The target is a calponin-homology (CH) domain from a protein of bony vertebrates. Its site combines helices and loops, with acidic side chains flanking a largely nonpolar patch. The binder is a 112-residue nanobody, numbered sequentially rather than by an antibody scheme. All structures and binding outcomes here come from computation rather than experiment.

Target sequence: MLLDWCRAKTRGYEHVDIQNFSSSWSDGMAFCALVHHFFPEAFDYSQLSPQDRRRNFEVAFSAAETHAECPQLLDVEDMVRMKEPDWKCVYTYIQEFYRCLVQKGLVKTKKS

Starting binder: EVQLVESGGGLVQAGGSLRLSCVASGIIIKNKFMAWYRQPPGNERDWVATILGHATLYADSVKGRFTVSRDNAKNTLYLQMNSLEPEDTATYYCWDRKRGIWGQGTLVTVSS

Co-folded model of the target and the binder:
């Protein structure tokens, strides 16, 4: 289950407690934690703040594109404009990120 | 200026198949978040399927029977509907989330 995968990969990350594919992702920290789990050298997670939503989305999507070759499919301005992201947007983005990780050999095709 | 035009609806027997098309103009739909919704007679508009990049997501009621896809060269979104049931009777709409734009809808009637 994709939700359980997200929870496992972000365990121990400050400001992140993923419960859904909507409100849990609204400040961008969950995206950052997930990307950082796979690419800890990409940015310094300890310097991020939940209040800086725009920067959080920018950091996460940019790092995912650079290190996982996952295109920036979600628009930062669109994510910032919405108080709570559409769960379908988040879910499909995370599926694409997962697919990119599998292609790079960083994740097996089974849930891990 | 931006238009989404659905077509391919019609009357079909239960168990049959239809392929819906949504031709976009004034916007390029490549890699965009696009969705299909449907409005059964006398009911609210329900989400059916979503596509973002290579990722697709389906409502439980259509999973395994419907397939969403996109032809970037024709700037067209498709919904392949198989094993149709009378409960699939609805007006089907394609949706561009970023601009909040709906098409005019195409009516699908599934007779028993």
């Amino acid at each position: 289950m994709l939700l359980d995968w997200c929870r496992a990969k972000t365990r121990g990350y400050e400001h992140v407690d993923i419960q859904n594919f909507s409100s849990s992702w609204s400040d961008g920290m969950a995206f950052c934690a997930l990307v950082h789990h796979f690419f800890p050298e990409a940015f310094d997670y300890s310097q991020l703040s939940p209040q800086d939503r725009r920067r959080n989305f920018e950091v996460a999507f940019s790092a995912a594109e650079t290190h996982a070759e996952c295109p920036q499919l979600l628009d930062v301005e669109d994510m910032v404009r919405m108080k709570e992201p559409d769960w379908k947007c988040v879910y499909t983005y995370i599926q694409e990120f997962y697919r990119c990780l599998v292609q790079k050999g960083l994740v097996k095709t089974k849930k891990s | 200026e931006v238009q989404l035009v659905e077509s391919g609806g019609g009357l079909v027997q239960a168990g049959g198949s239809l392929r819906l098309s949504c031709v976009a103009s004034g916007i390029i739909i490549k890699n965009k978040f696009m969705a299909w919704y449907r409005q059964p007679p006398g009911n609210e508009r329900d989400w059916v399927a979503t596509i973002l990049g290579h990722a697709t997501l389906y409502a439980d009621s259509v999973k395994g029977r419907f397939t969403v896809s996109r032809d970037n060269a024709k700037n067209t979104l498709y919904l392949q509907m198989n094993s149709l049931e009378p409960e699939d009777t609805a007006t089907y709409y394609c949706w561009d989330r970023k601009r909040g734009i709906w098409g005019q809808g195409t009516l699908v009637t599934v007779s028993s």

Initially, the binder's CDR1 lies against target L73, K88 and C89, its CDR2 spans residues from L73 to R99, and its CDR3 forms salt bridges with D75 and D78. Each design mutates the incumbent, the best binder so far.

## Design 1

T50->N alters a CDR2 residue that only grazes target K88 and T92. With this mutation, predicted affinity rises. N50 hydrogen-bonds to T92, probably because its amide reaches further than threonine's hydroxyl. Binder T56 also gains a backbone hydrogen bond to target Q95, while binder L57 leaves T92. This design becomes the incumbent.

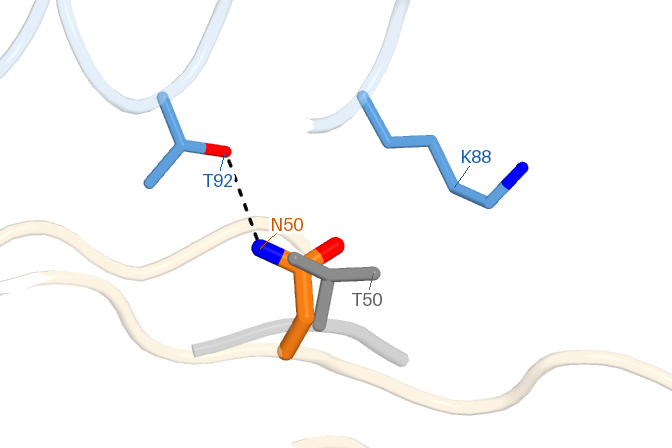
T50->N beside target K88 and T92, with the old side chain gray, the new one orange and target residues blue. Throughout, dashed lines are the polar contacts of just the one model drawn; a bond that most other predictions lack is treated as absent in the text.

## Design 2

A55->Y/K98->N replaces a CDR2 alanine that lies against target T92, Q95 and E96, and a CDR3 lysine paired with target D75. Modelled binding drops far below the incumbent's, and no reliable complex emerges. Crowding at 55 or lost charge at 98 could be responsible.

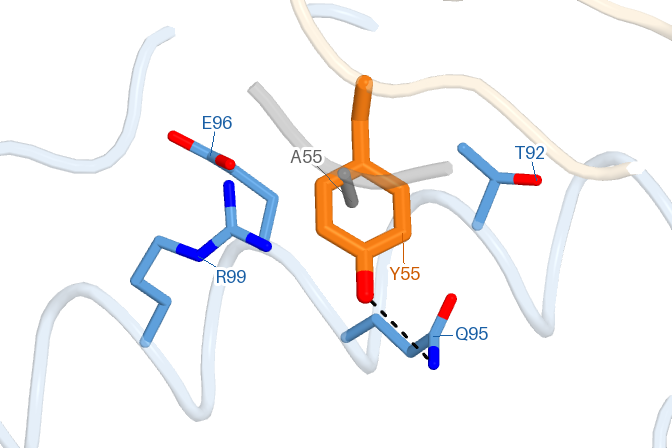
A55->Y near target T92, Q95, E96 and R99.

## Design 3

F33->I removes a CDR1 ring resting on target K88 and C89. The variant shows a large predicted loss in affinity and cannot be placed with confidence. A shorter, branched side chain probably cannot reproduce the ring's broad contact.

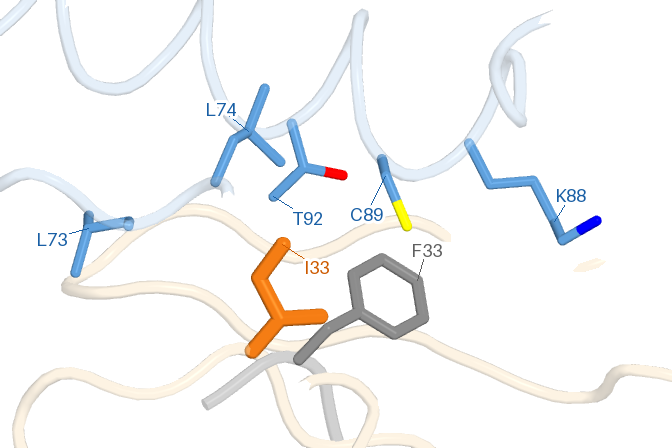
F33->I near target K88, C89 and T92.

## Design 4

G53->K adds a side chain where CDR2 just brushes target L73 and E96. Computed affinity worsens. K53 meets target P71 and L73 and forms a salt bridge with E96, but binder N31 loses target L73 and binder L52 loses L74. The lysine seems to gain its contacts at its neighbours' expense.

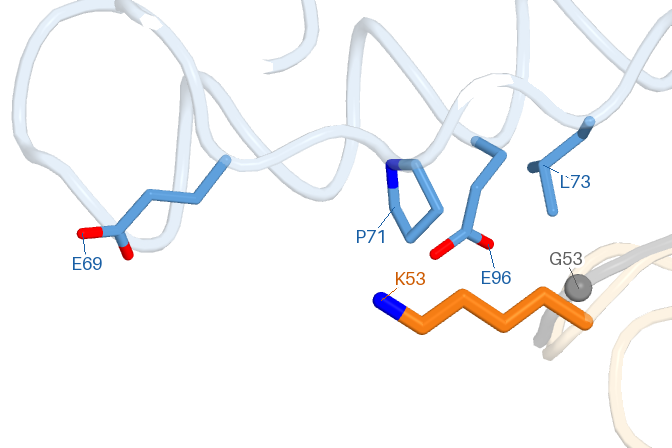
G53->K near target P71, L73 and E96.

## Design 5

A55->N changes the alanine that touches target T92, Q95 and E96 and bonds to E96 through its backbone. The binder is expected to bind less tightly. N55 still hydrogen-bonds to E96 but leaves T92, while the binder's L52 loses target L74 and its T56 loses target Q95. The larger residue may displace CDR2.

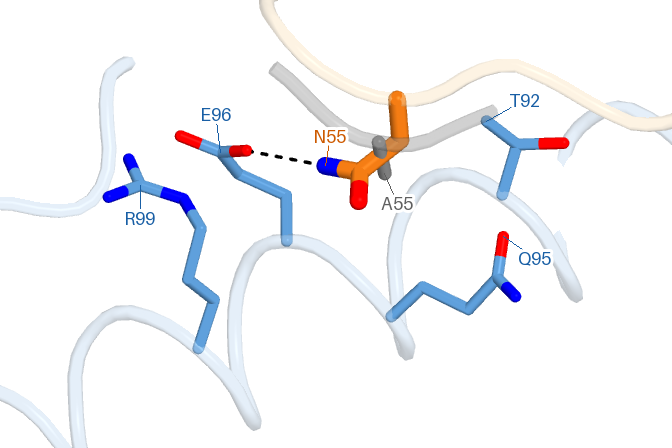
A55->N near target T92, Q95 and E96.

## Design 6

R97->Q/K98->R changes two CDR3 residues: R97 now touches only target C89, and K98 pairs with D75 and lies against D78. With both mutations, predicted affinity rises sharply. Q97 contacts target M82 and C89 and hydrogen-bonds to the D86 backbone, while R98 stays against D78.

Elsewhere, binder K32 gains salt bridges to target D75 and D78, and framework Y37 bonds to target K88. These gains apparently outweigh contacts lost by binder N31, W47 and T56, although this design cannot apportion the credit. It becomes the incumbent.

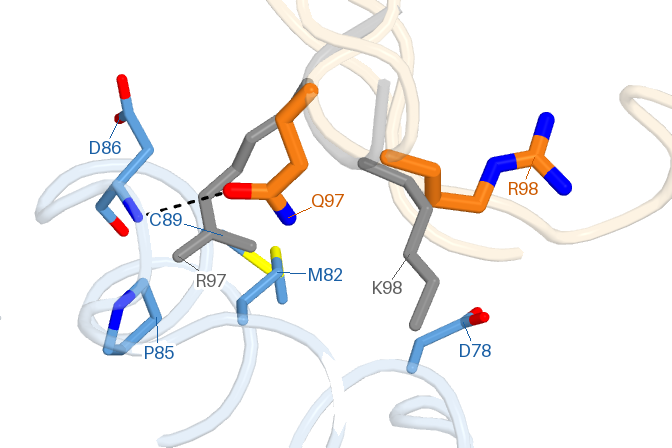
R97->Q/K98->R near target D78, M82, D86 and C89, with the old binder laid onto the new pose.

## Design 7

L57->Y enlarges a CDR2 residue in contact with target Y91. Modelled binding stays about level. Y57 keeps Y91 and adds target W87, suggesting room for a ring but little reward for it. The incumbent retains leucine.

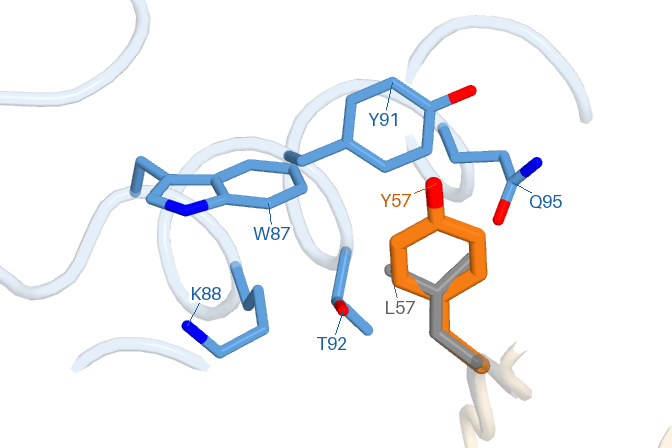
L57->Y near target W87 and Y91.

## Design 8

F33->E/N50->Y replaces the ring on target K88 and C89 and the amide bonded to T92. The variant shows a predicted loss in affinity. E33 sits near target D78, a like charge, and binder K32 loses both salt bridges. Y50 covers K88, C89 and T92, perhaps partly standing in for the missing phenylalanine, but without the hydrogen bond.

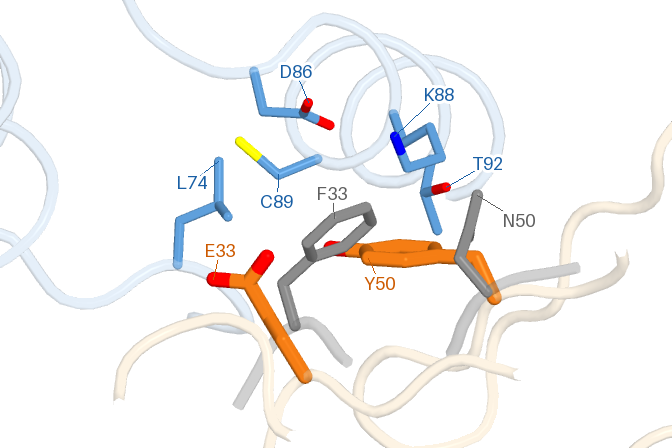
F33->E/N50->Y near target K88, C89 and T92.

## Design 9

F33->L puts an aliphatic side chain in place of the ring against target K88 and C89. Computed affinity worsens greatly, and no dependable binding arrangement appears. As with isoleucine, hydrophobicity alone seems insufficient here.

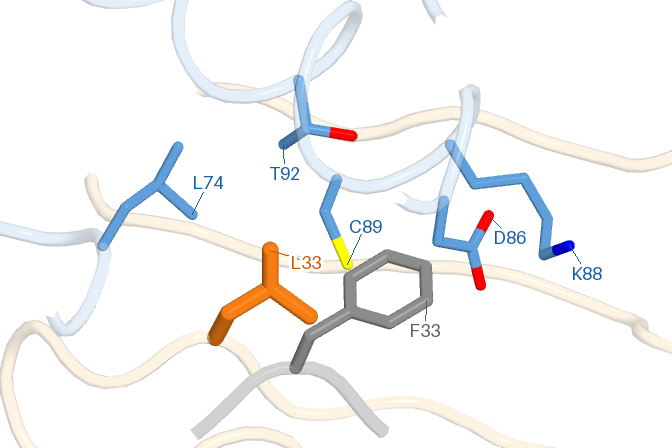
F33->L near target K88, C89 and T92.

## Design 10

K32->R/Q97->N alters the CDR1 lysine bridging target D75 and D78, and the glutamine touching M82, C89 and the D86 backbone. Binding is expected to be much weaker. R32 finds no stable partner, N97 only skims D86 and C89, and binder Y37 and W95 lose their contacts, although binder R98 picks up D75. Both mutations conserve chemistry, so reach and shape probably matter for at least one.

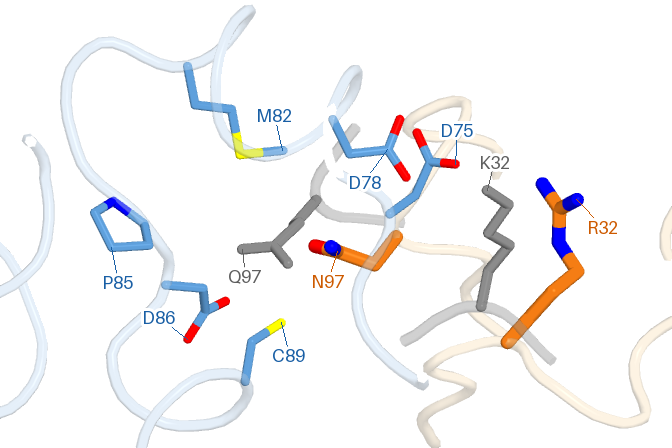
K32->R/Q97->N near target D75, D78, M82, D86 and C89.

## Design 11

F33->Y/N50->T adds a hydroxyl to the ring on target K88 and C89 and replaces the amide bonded to T92. With this pair, predicted affinity falls steeply. Y33 keeps both contacts and hydrogen-bonds to target D86, while T50 scarcely reaches K88 and T92. The lost T92 bond may contribute, but the contacts do not explain so large a drop.

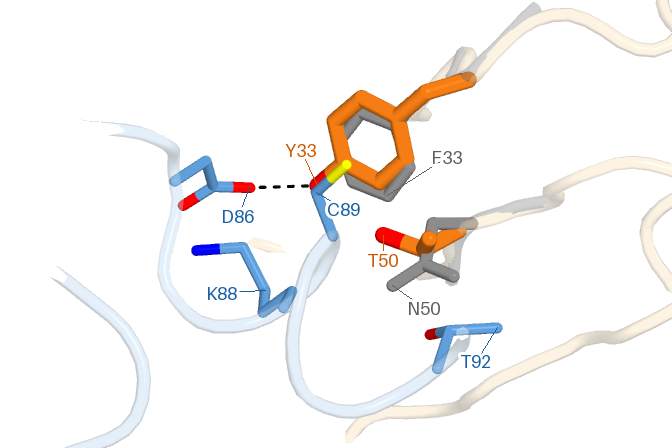
F33->Y/N50->T near target D86, K88, C89 and T92.

## Design 12

H54->Y changes a CDR2 histidine that began against target E96 and R99 but has no persistent contact in the incumbent. Modelled binding improves. Y54 lies against target P71, L73 and E96 and hydrogen-bonds to E96. A large ring with a polar tip plausibly suits this mixed surface, and the design becomes the incumbent.

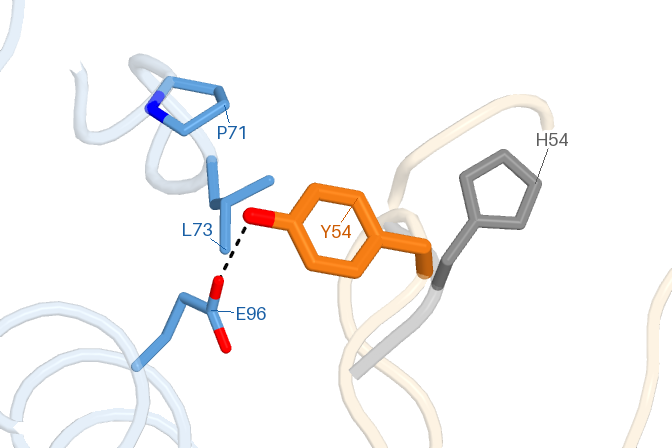
H54->Y near target P71, L73 and E96.

## Design 13

Q97->R restores the original residue where glutamine touches target M82 and C89 and bonds to the D86 backbone. The variant shows a large predicted loss in affinity. R97 contacts all three but lacks the hydrogen bond, and the binder loses both K32 salt bridges and the Y37 bond to target K88. Glutamine thus appears to support the wider network gained in design 6.

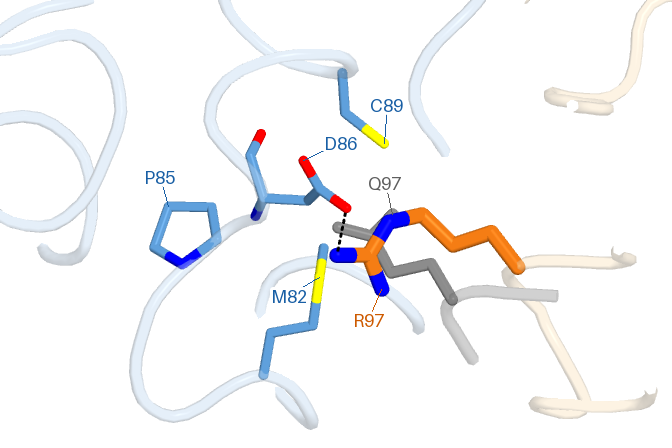
Q97->R near target M82, D86 and C89.

## Design 14

L52->P replaces the CDR2 leucine nestled among target L73, L74, T92 and Y93. Computed affinity worsens drastically, with no credible complex. Proline probably underfills this largely nonpolar patch and may also distort the loop.

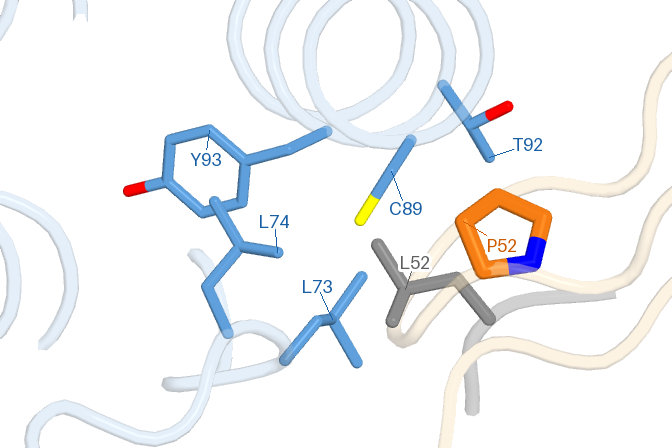
L52->P near target L73, L74, T92 and Y93, with the variant laid onto the earlier design's pose.

## Design 15

A55->N/W95->N changes an alanine that now lightly touches target L73, T92 and E96, and a CDR3 tryptophan against target D86. The binder is expected to bind far less tightly. N55 bonds to target E96, but N95 has no lasting contact. Binder K32 loses target D78, Y37 loses K88, and Y54 loses P71. A55->N was unfavorable alone on an earlier incumbent, and removing the tryptophan may compound the cost.

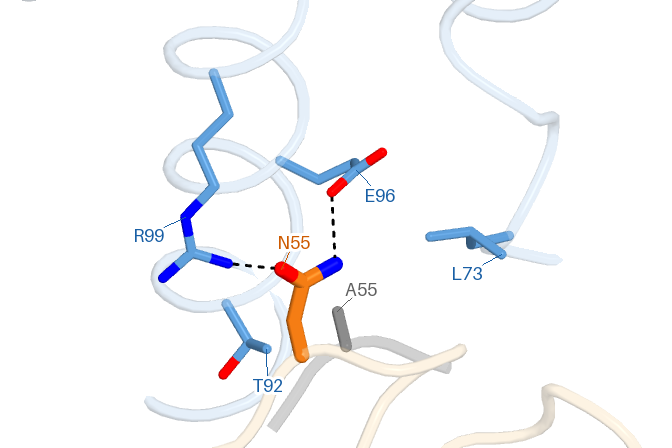
A55->N near target L73, T92 and E96.

## Design 16

N50->T reverts only the residue hydrogen-bonded to target T92. With threonine back, predicted affinity falls. T50 touches target K88 but makes no bond to T92, mirroring design 1. The drop is smaller than in design 11, hinting that Y33 carried its own penalty, although the incumbents differ.

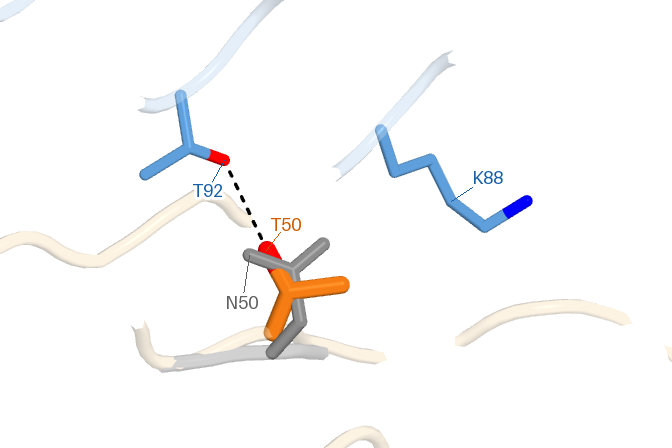
N50->T near target K88 and T92.

## What the target asks of a binder

The best binder overall is design 12, which carries T50->N/H54->Y/R97->Q/K98->R. It has a confidently modelled interface and far stronger predicted binding than the start.

Final binder: EVQLVESGGGLVQAGGSLRLSCVASGIIIKNKFMAWYRQPPGNERDWVANILGYATLYADSVKGRFTVSRDNAKNTLYLQMNSLEPEDTATYYCWDQRRGIWGQGTLVTVSS

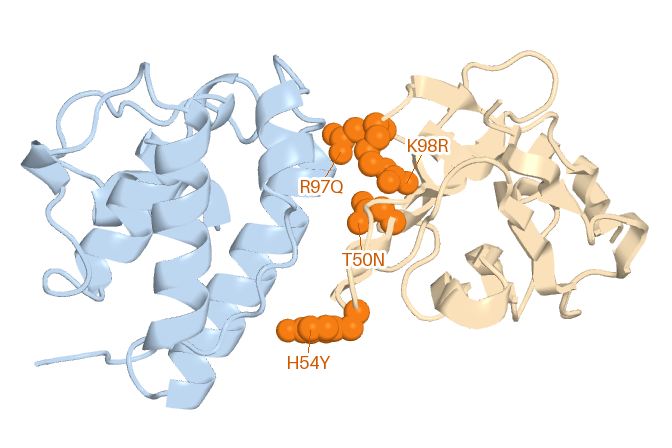
The final complex, with the target pale blue, the binder pale orange and side chains that differ from the start as orange spheres.

The predictions favor two hydrophobic anchors on the binder: F33 against target K88 and C89, and L52 among target L73, L74, T92 and Y93. Around them, they favor asparagine at 50 for target T92, tyrosine at 54 for P71, L73 and E96, and glutamine at 97 for M82 and the D86 backbone. That glutamine accompanies binder K32's salt bridges to target D75 and D78 and binder Y37's bond to K88. Binder K32, W95 and R98 are reasonable to keep, though none was changed alone. Position 57 accepts leucine or tyrosine.

The predictions disfavor aliphatic replacements at binder position 33, proline at 52, arginine at 97, and enlarging G53 or A55. A new salt bridge or hydrogen bond appears to offer little when it costs the contacts around it.